# Tuning a minibinder against a macro domain

The target, from a macro domain-containing protein: MCKIKYVTGDLFSAPNQESLAHCVSEDLRMGKGIAVLFKKNFGRVDALKEQKKLTGECAILTHDRRFIYYLITKKKASQKPTYVSLRQSLEAMKCHCLENNVKRISLPRIGCGLDQLEWSKVSQILQDVFKQTDIALTVYSIL

The starting binder, 63 residues long: MKLENPTADEVLEIFEKNPKVFEEVKDVFAQYDDRFLDFDPEKLARLIAKNPVMRKLFLQVIR

Structure prediction before any mutation:
């Protein structure tokens, strides 16, 4: 059964044993939302673009012996993801985690805010995708 | 960074003079809690001044 834990804090201060995840578009513009901070903290946008990932896939950086996952949920930054594209990108992330023995992932409320997905539905998708893994998910909030 | 511990009024002034900055900061916070999408600049500025985590993230957004 997948464990989802909620903490209040700065996502970017998560312990370095925890991989991070967030949603982006295929163009990797990262001009709005929390992706702005991922771009500022981790850079290497050209390396991400060279992976040529499409909607429903996941681009990946290695940073400080953990991974930073860029869930590709829409084609252009101005568009909205779907629950289908989010689930597909989460499945791709899960596969990478299992192959690389990743046990802990920290994330914001992915798909929410400007992306307009409902957290109740996104959290159910997270549970469904990760339910038969030993991967622990930590969702960061600031209130 | 010039503003290490900004007051609510200082943050509000930044938002009023720079509406794009307000929108950028609001968009970041909305991925932690989508209730922030409905905040006006004064309400957001007051929370940033009170909340160390929000203040740290705000400063990271504006540099």
């Amino acid at each position: 059964m997948c464990k989802i834990k909620y903490v209040t804090g700065d996502l970017f201060s998560a312990p370095n044993q925890e991989s991070l995840a967030h949603c982006v578009s295929e163009d990797l513009r990262m001009g709005k939302g929390i992706a702005v901070l991922f771009k500022k903290n981790f850079g290497r946008v050209d390396a991400l673009k060279e992976q040529k990932k499409l909607t429903g896939e996941c681009a990946i950086l290695t940073h400080d012996r953990r991974f930073i996952y860029y869930l590709i949920t829409k084609k252009k930054a101005s568009q909205k993801p779907t629950y289908v594209s989010l689930r597909q990108s989460l499945e791709a992330m899960k596969c990478h985690c299992l192959e690389n023995n990743v046990k802990r992932i920290s994330l914001p409320r992915i798909g929410c805010g400007l992306d307009q997905l409902e957290w109740s539905k996104v959290s159910q998708i997270l549970q469904d995708v990760f339910k038969q893994t030993d991967i622990a998910l930590t969702v960061y909030s600031i209130l | 960074m010039k503003l290490e511990n900004p007051t609510a009024d200082e943050v509000l002034e930044i938002f009023e003079k720079n509406p794009k900055v307000f929108e950028e900061v609001k968009d970041v916070f909305a991925q932690y809690d989508d209730r922030f999408l409905d905040f006006d600049p004064e309400k957001l500025a007051r929370l940033i001044a009170k909340n160390p985590v929000m203040r740290k993230l705000f400063l990271q957004v504006i540099r």

The site combines target loops (G9–D10, G31–G33, P108–L114 and I142–L143) with short strands and helical residues, including L11, I34, L37 and K40. The binder meets it mainly through helices 2, 3 and 5. All structures and binding outcomes here are computed, and none is measured.

Each step mutates the running best, initially the starting binder, and only improvements are carried forward. Mutated residues always belong to the binder.

## Step 1: E24L and Q31S

In helix 2, E24 has no lasting target contact. Q31 lies against target I34 and hydrogen-bonds to the backbones of target R109 and C112. Given these mutations, predicted binding rises, and both enter the running best.

S31 keeps the I34 packing and R109 bond but trades the C112 bond for one to the target's I34 backbone. L24 grazes target G31, K32 and V36. A short hydroxyl side chain may suit this backbone-lined spot, although neither mutation is tested alone.

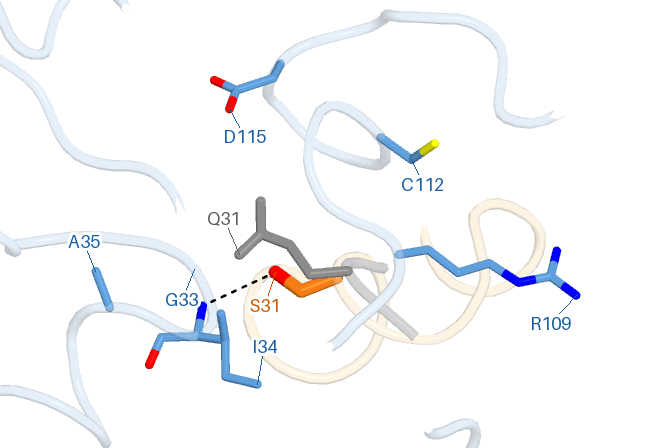
Q31S near target I34, R109 and C112, with the old side chain gray, the new one orange and target residues blue. Dashes in these pictures mark polar contacts in a single prediction; the text goes by what most predictions agree on, which may be fewer bonds.

## Step 2: Q60E and R63Q

Q60 in helix 5 brushes target L37, K40 and N41, while terminal R63 makes a backbone hydrogen bond with target K40. The model suggests that the pair leaves affinity about where it was, so neither is kept.

E60 rests on target L37 and bonds to N41, without evident benefit. Q63 retains the backbone bond, which presumably needs no particular side chain.

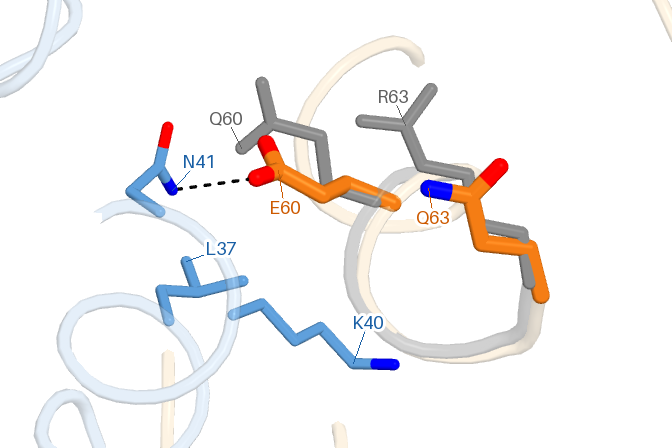
Q60E and R63Q beside target L37, K40 and N41.

## Step 3: N51S, V53I and K56R

Loop residue N51 grazes target I142 and L143. In helix 5, V53 contacts target G9, D10 and I142, while K56 forms a salt bridge with target D10 and a hydrogen bond with S13. In this variant, the binder's predicted hold is stronger, and it becomes the running best.

I53 additionally reaches target T8, R56 keeps the salt bridge, and S51 makes no stable contact. Binder L57 now meets target I142. Isoleucine's extra carbon may improve packing, but the credit cannot be divided.

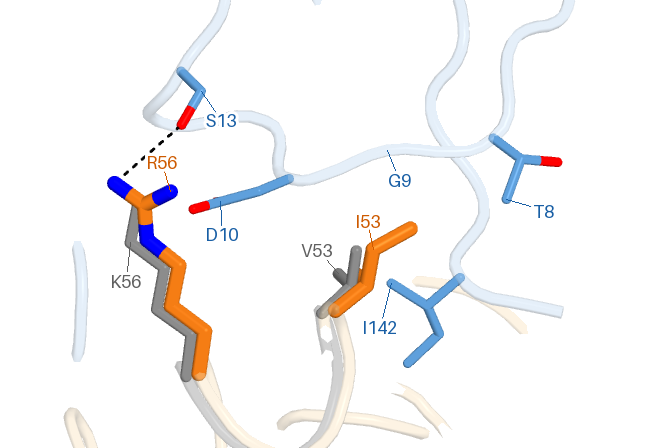
V53I and K56R with target T8, G9, D10, S13 and I142.

## Step 4: D27L, V28I and D33L

In helix 2, D27 rests on target L114, and V28 on target G33 and L37. Loop residue D33 skims target L143. When these mutations are introduced, the modelled complex is far weaker, and they are discarded.

The binder cannot be placed reliably, so no contacts explain the loss.

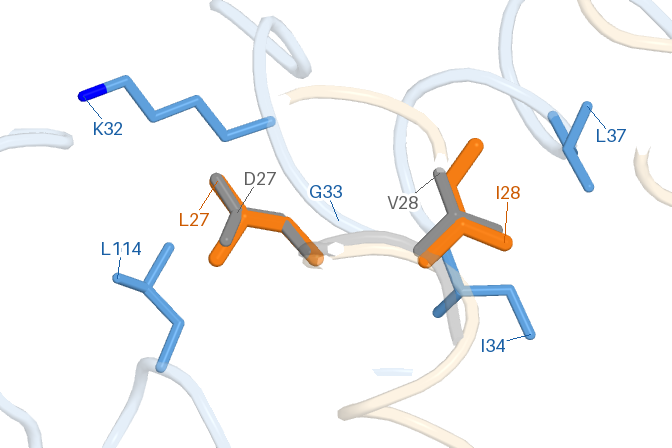
V28I and D27L near target G33, L37 and L114.

## Step 5: L57I

L57 in helix 5 lies against target I142. Predicted binding rises with this mutation, which joins the running best.

I57 contacts target D10 instead. Binder Q60 gains a hydrogen bond to that same residue, and binder V28 now meets target I34. Leucine and isoleucine are equal in size, so branching nearer the backbone probably seats the helix better.

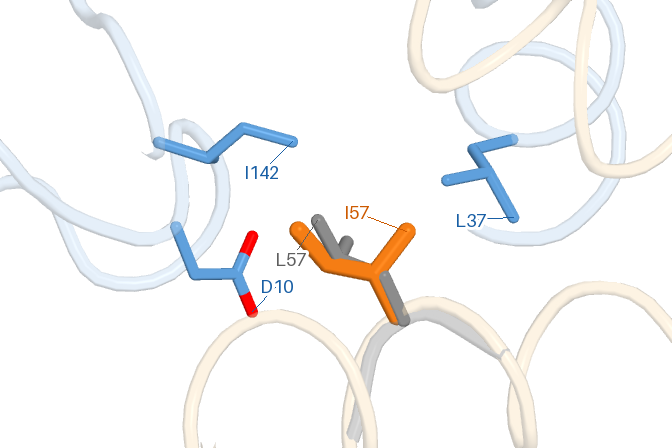
L57I with target D10, L37 and I142.

## Step 6: D27E, R35M and V61W

D27 touches target L114, and R35 in helix 3 grazes target L143. V61 in helix 5 sits against target L37 and makes a backbone bond with K40. The model suggests that these mutations leave affinity much lower, and they are dropped.

E27 keeps its contact, M35 settles on target L143, and W61 extends to target V36. However, binder V28 loses target I34, and binder Q60 loses its backbone bond to target K40. The bulky tryptophan may displace its neighbours, though it is not tested alone.

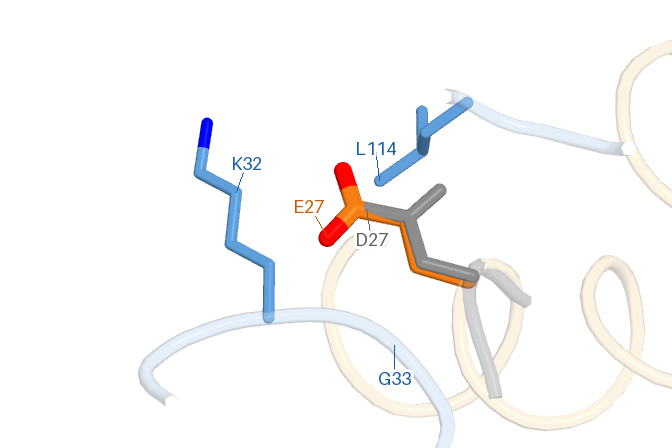
D27E near target K32, G33 and L114.

## Step 7: M54L and R63N

M54 in helix 5 contacts target I142, while R63 only brushes target K40. In this variant, the predicted hold is essentially unchanged, and the running best stands.

L54 and N63 reproduce those contacts, suggesting that leucine supplies a comparable nonpolar surface.

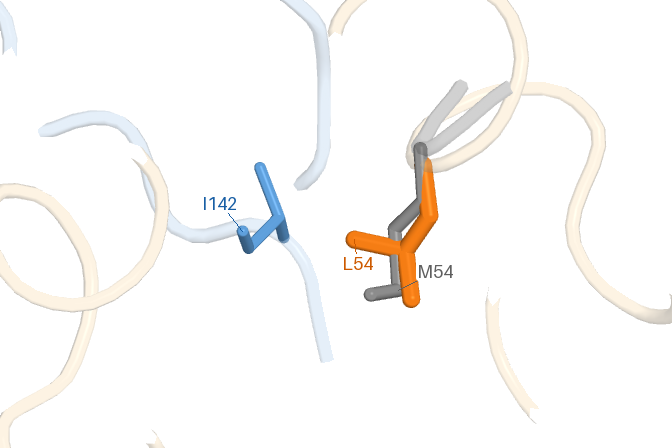
M54L beside target I142.

## Step 8: Y32F and L37Q

Y32 in helix 2 nestles among target L11, I34, Y140, S141 and I142, hydrogen-bonding to the L11 backbone. Binder L37, in helix 3, covers target G113. When both are replaced, the computed complex is much weaker, and the pair is rejected.

F32 keeps the packing and adds target P108, but lacks the hydroxyl for the hydrogen bond. Q37 still meets target G113, while binder I57 and Q60 lose target D10. The missing hydroxyl is a plausible cause, although the more polar Q37 may contribute.

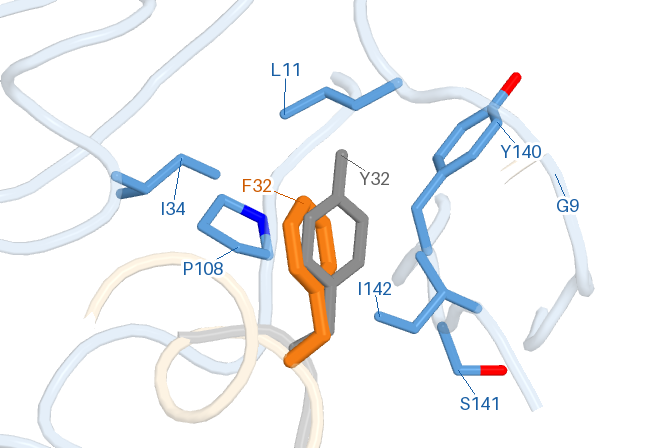
Y32F among target L11, I34, P108, Y140 and I142.

## Step 9: Y32I, I53V and Q60V

Y32 occupies its pocket by target L11, I53 spans target T8–D10 and I142, and Q60 bonds to target D10 and K40. Given these mutations, predicted binding drops sharply, so none is kept.

I32 reaches only target I34 and I142, V53 loses target T8, and V60 exchanges its hydrogen bonds for packing against target L37 and K40. Binder S31 also loses its bond to target R109. An underfilled pocket and lost polar contacts probably both matter.

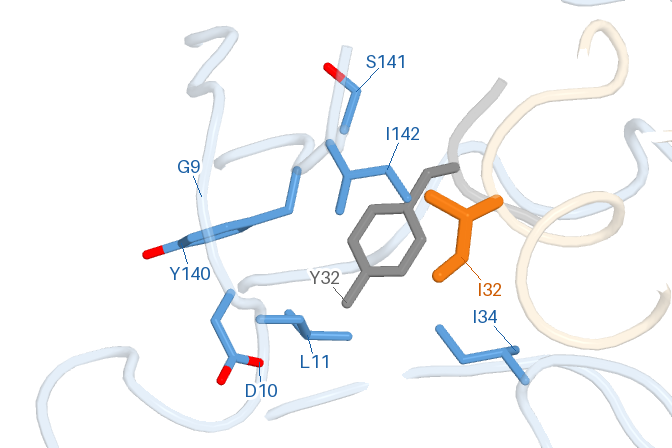
Y32I among target L11, I34, Y140 and I142.

## Step 10: Y32W

Here Y32, with its ring packing and bond to target L11, is replaced alone. The model suggests that this leaves affinity far lower, and tyrosine stays.

W32 contacts target D10, F12, I34 and I142, giving up L11, Y140 and S141. The bond between binder S31 and target R109 disappears too. The larger ring apparently cannot sit where tyrosine does.

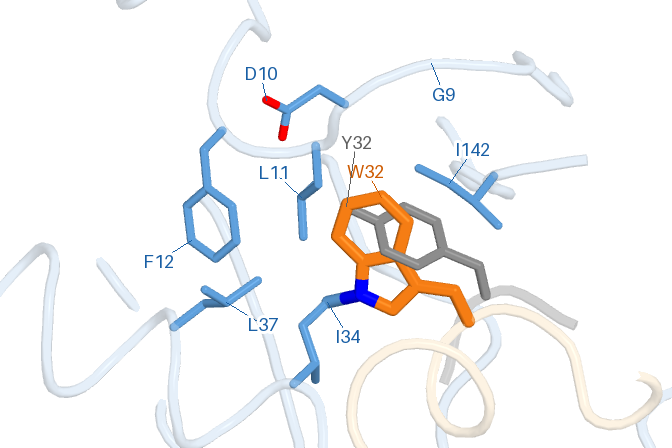
Y32W among target D10, L11, F12, I34 and I142.

## Step 11: N5D

N5 lies in a loop with no persistent target contact. In the N5D variant, the predicted hold is about the same, and the mutation is not kept.

D5 also makes no lasting contact, so its charge is probably too remote to matter.

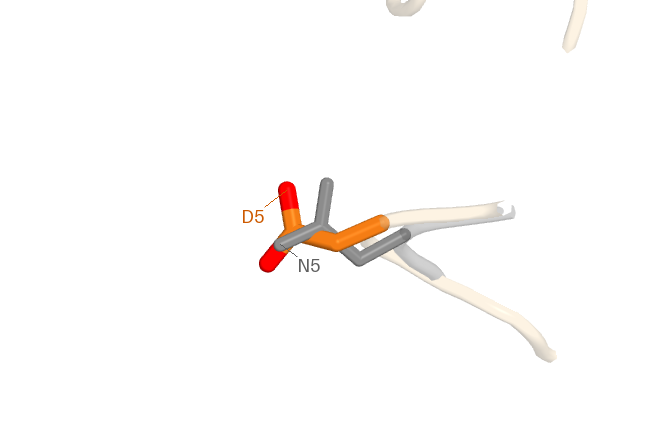
N5D, with no target residue near enough to draw.

## Step 12: D27I and R56L

D27 lies against target L114, while R56 pairs with target D10 and now also bonds to S13. When both turn hydrophobic, the modelled complex is far weaker, and the running best stands.

No dependable binding geometry emerges. Leucine cannot form the salt bridge, which may be costly, but a nonpolar residue at position 27 also accompanies the loss in step 4.

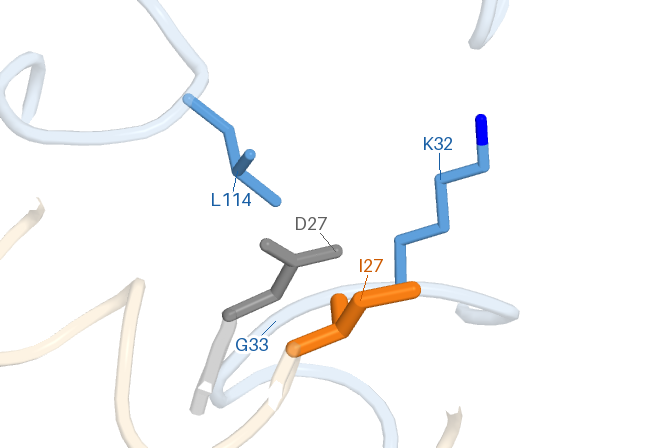
D27I near target K32, G33 and L114.

## Step 13: D27E

D27, next to target L114, is now lengthened alone. Predicted binding stays roughly level, so aspartate remains.

E27 touches target K32 as well as L114, and binder L24 settles against target V36. Keeping a negative charge near the target lysine may explain the tolerance. The loss in step 6 therefore probably involves R35M, V61W or both.

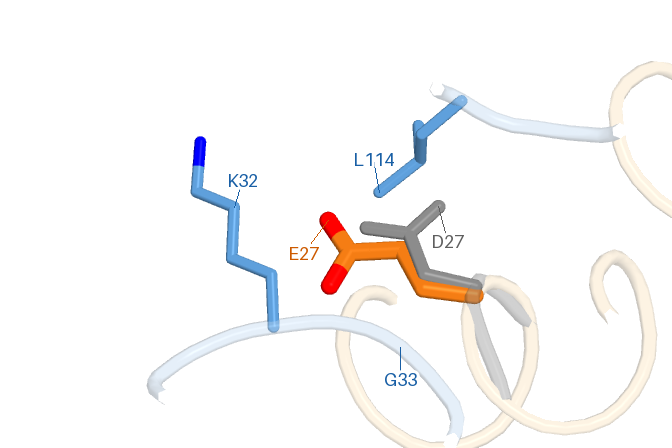
D27E beside target K32, G33 and L114.

## Step 14: F29Y, Y32F and I53Y

F29 in helix 2, Y32 and I53 all touch target I142. Y32 also bonds to target L11, and I53 covers target T8–D10. The model suggests that these mutations leave affinity lower, and they are set aside.

Y29 keeps target I142, but Y53 loses it, and F32 again lacks the L11 bond. Binder Q60 loses its hydrogen bonds as well. New contacts from binder L47, S51 and M54 to target I142 or L143 may soften the loss.

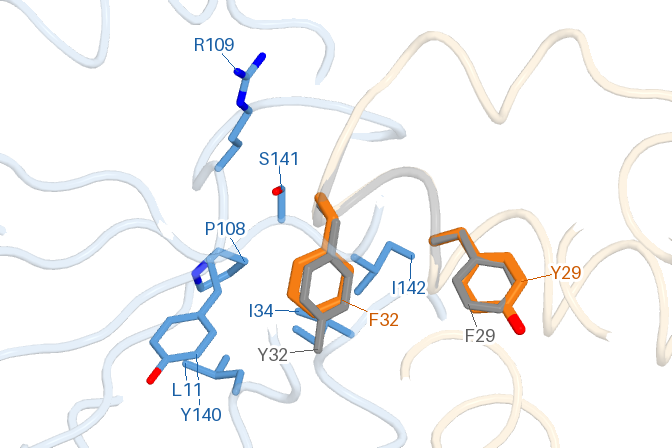
Y32F and F29Y with target L11, I34, P108 and I142.

## Step 15: V28H and A30T

In helix 2, V28 fits against target G33 and I34, while A30 skims target C112 and G113. In this variant, the predicted hold is much weaker, and neither mutation is retained.

H28 contacts target I34 and L37 but leaves G33, and T30 grazes target G113 and L114. Binder Q60 loses its bond to target D10. Histidine may be too large or polar for the close approach to glycine, though its effect is not isolated.

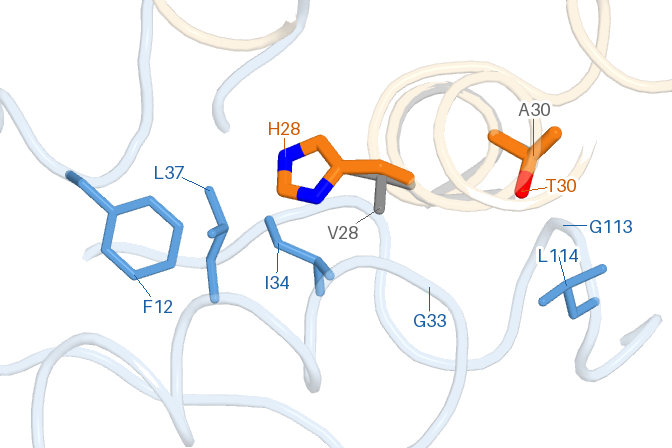
V28H and A30T with target G33, I34, L37, G113 and L114.

## Step 16: M54L

M54, which rests on target I142, is now mutated alone. When leucine is introduced, the predicted complex is about as tight as before, and methionine stays.

L54 makes the same contact, suggesting, as in step 7, that either nonpolar side chain serves.

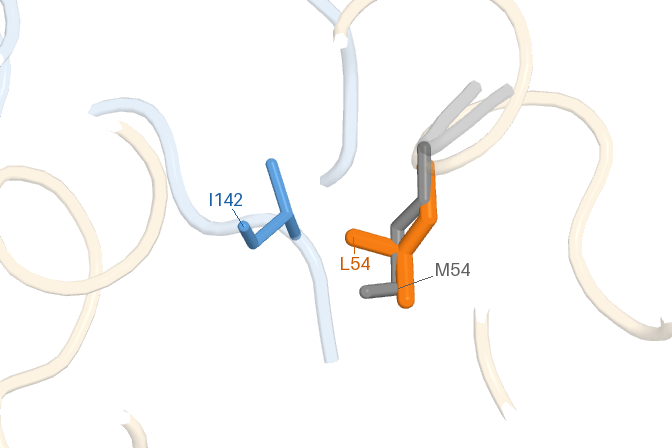
M54L next to target I142.

## The resulting design

The overall best comes from step 5 and carries E24L, Q31S, N51S, V53I, K56R and L57I. It is predicted to bind far better than the starting binder, with a confidently modelled interface.

Its sequence: MKLENPTADEVLEIFEKNPKVFELVKDVFASYDDRFLDFDPEKLARLIAKSPIMRRIFLQVIR

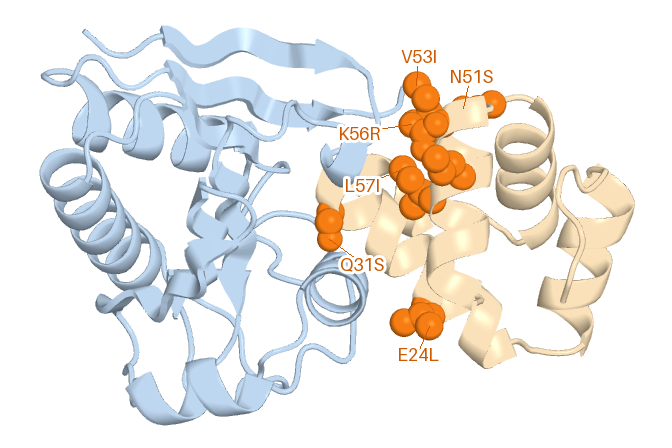
The final complex, with the target pale blue, the binder pale orange and mutated side chains as orange spheres.

## What the target wants

In binder helix 2, the predictions favor tyrosine at 32, whose ring fills a pocket while its hydroxyl reaches the target's L11 backbone. Beside it, they favor designs with a small hydrogen-bonding serine at 31, a compact valine at 28 and either acidic residue at 27.

Nonpolar binder residues F29, F36, I53 and M54 surround target I142, with leucine also acceptable at 54. Target D10 is best met by a positive charge at binder position 56, isoleucine at 57 and a polar side chain at 60.

The predictions argue against replacing binder Y32, most directly with tryptophan. On the less certain evidence of combined mutations, they also discourage hydrophobic residues at 27 and 56 and bulkier ones at 28 and 61.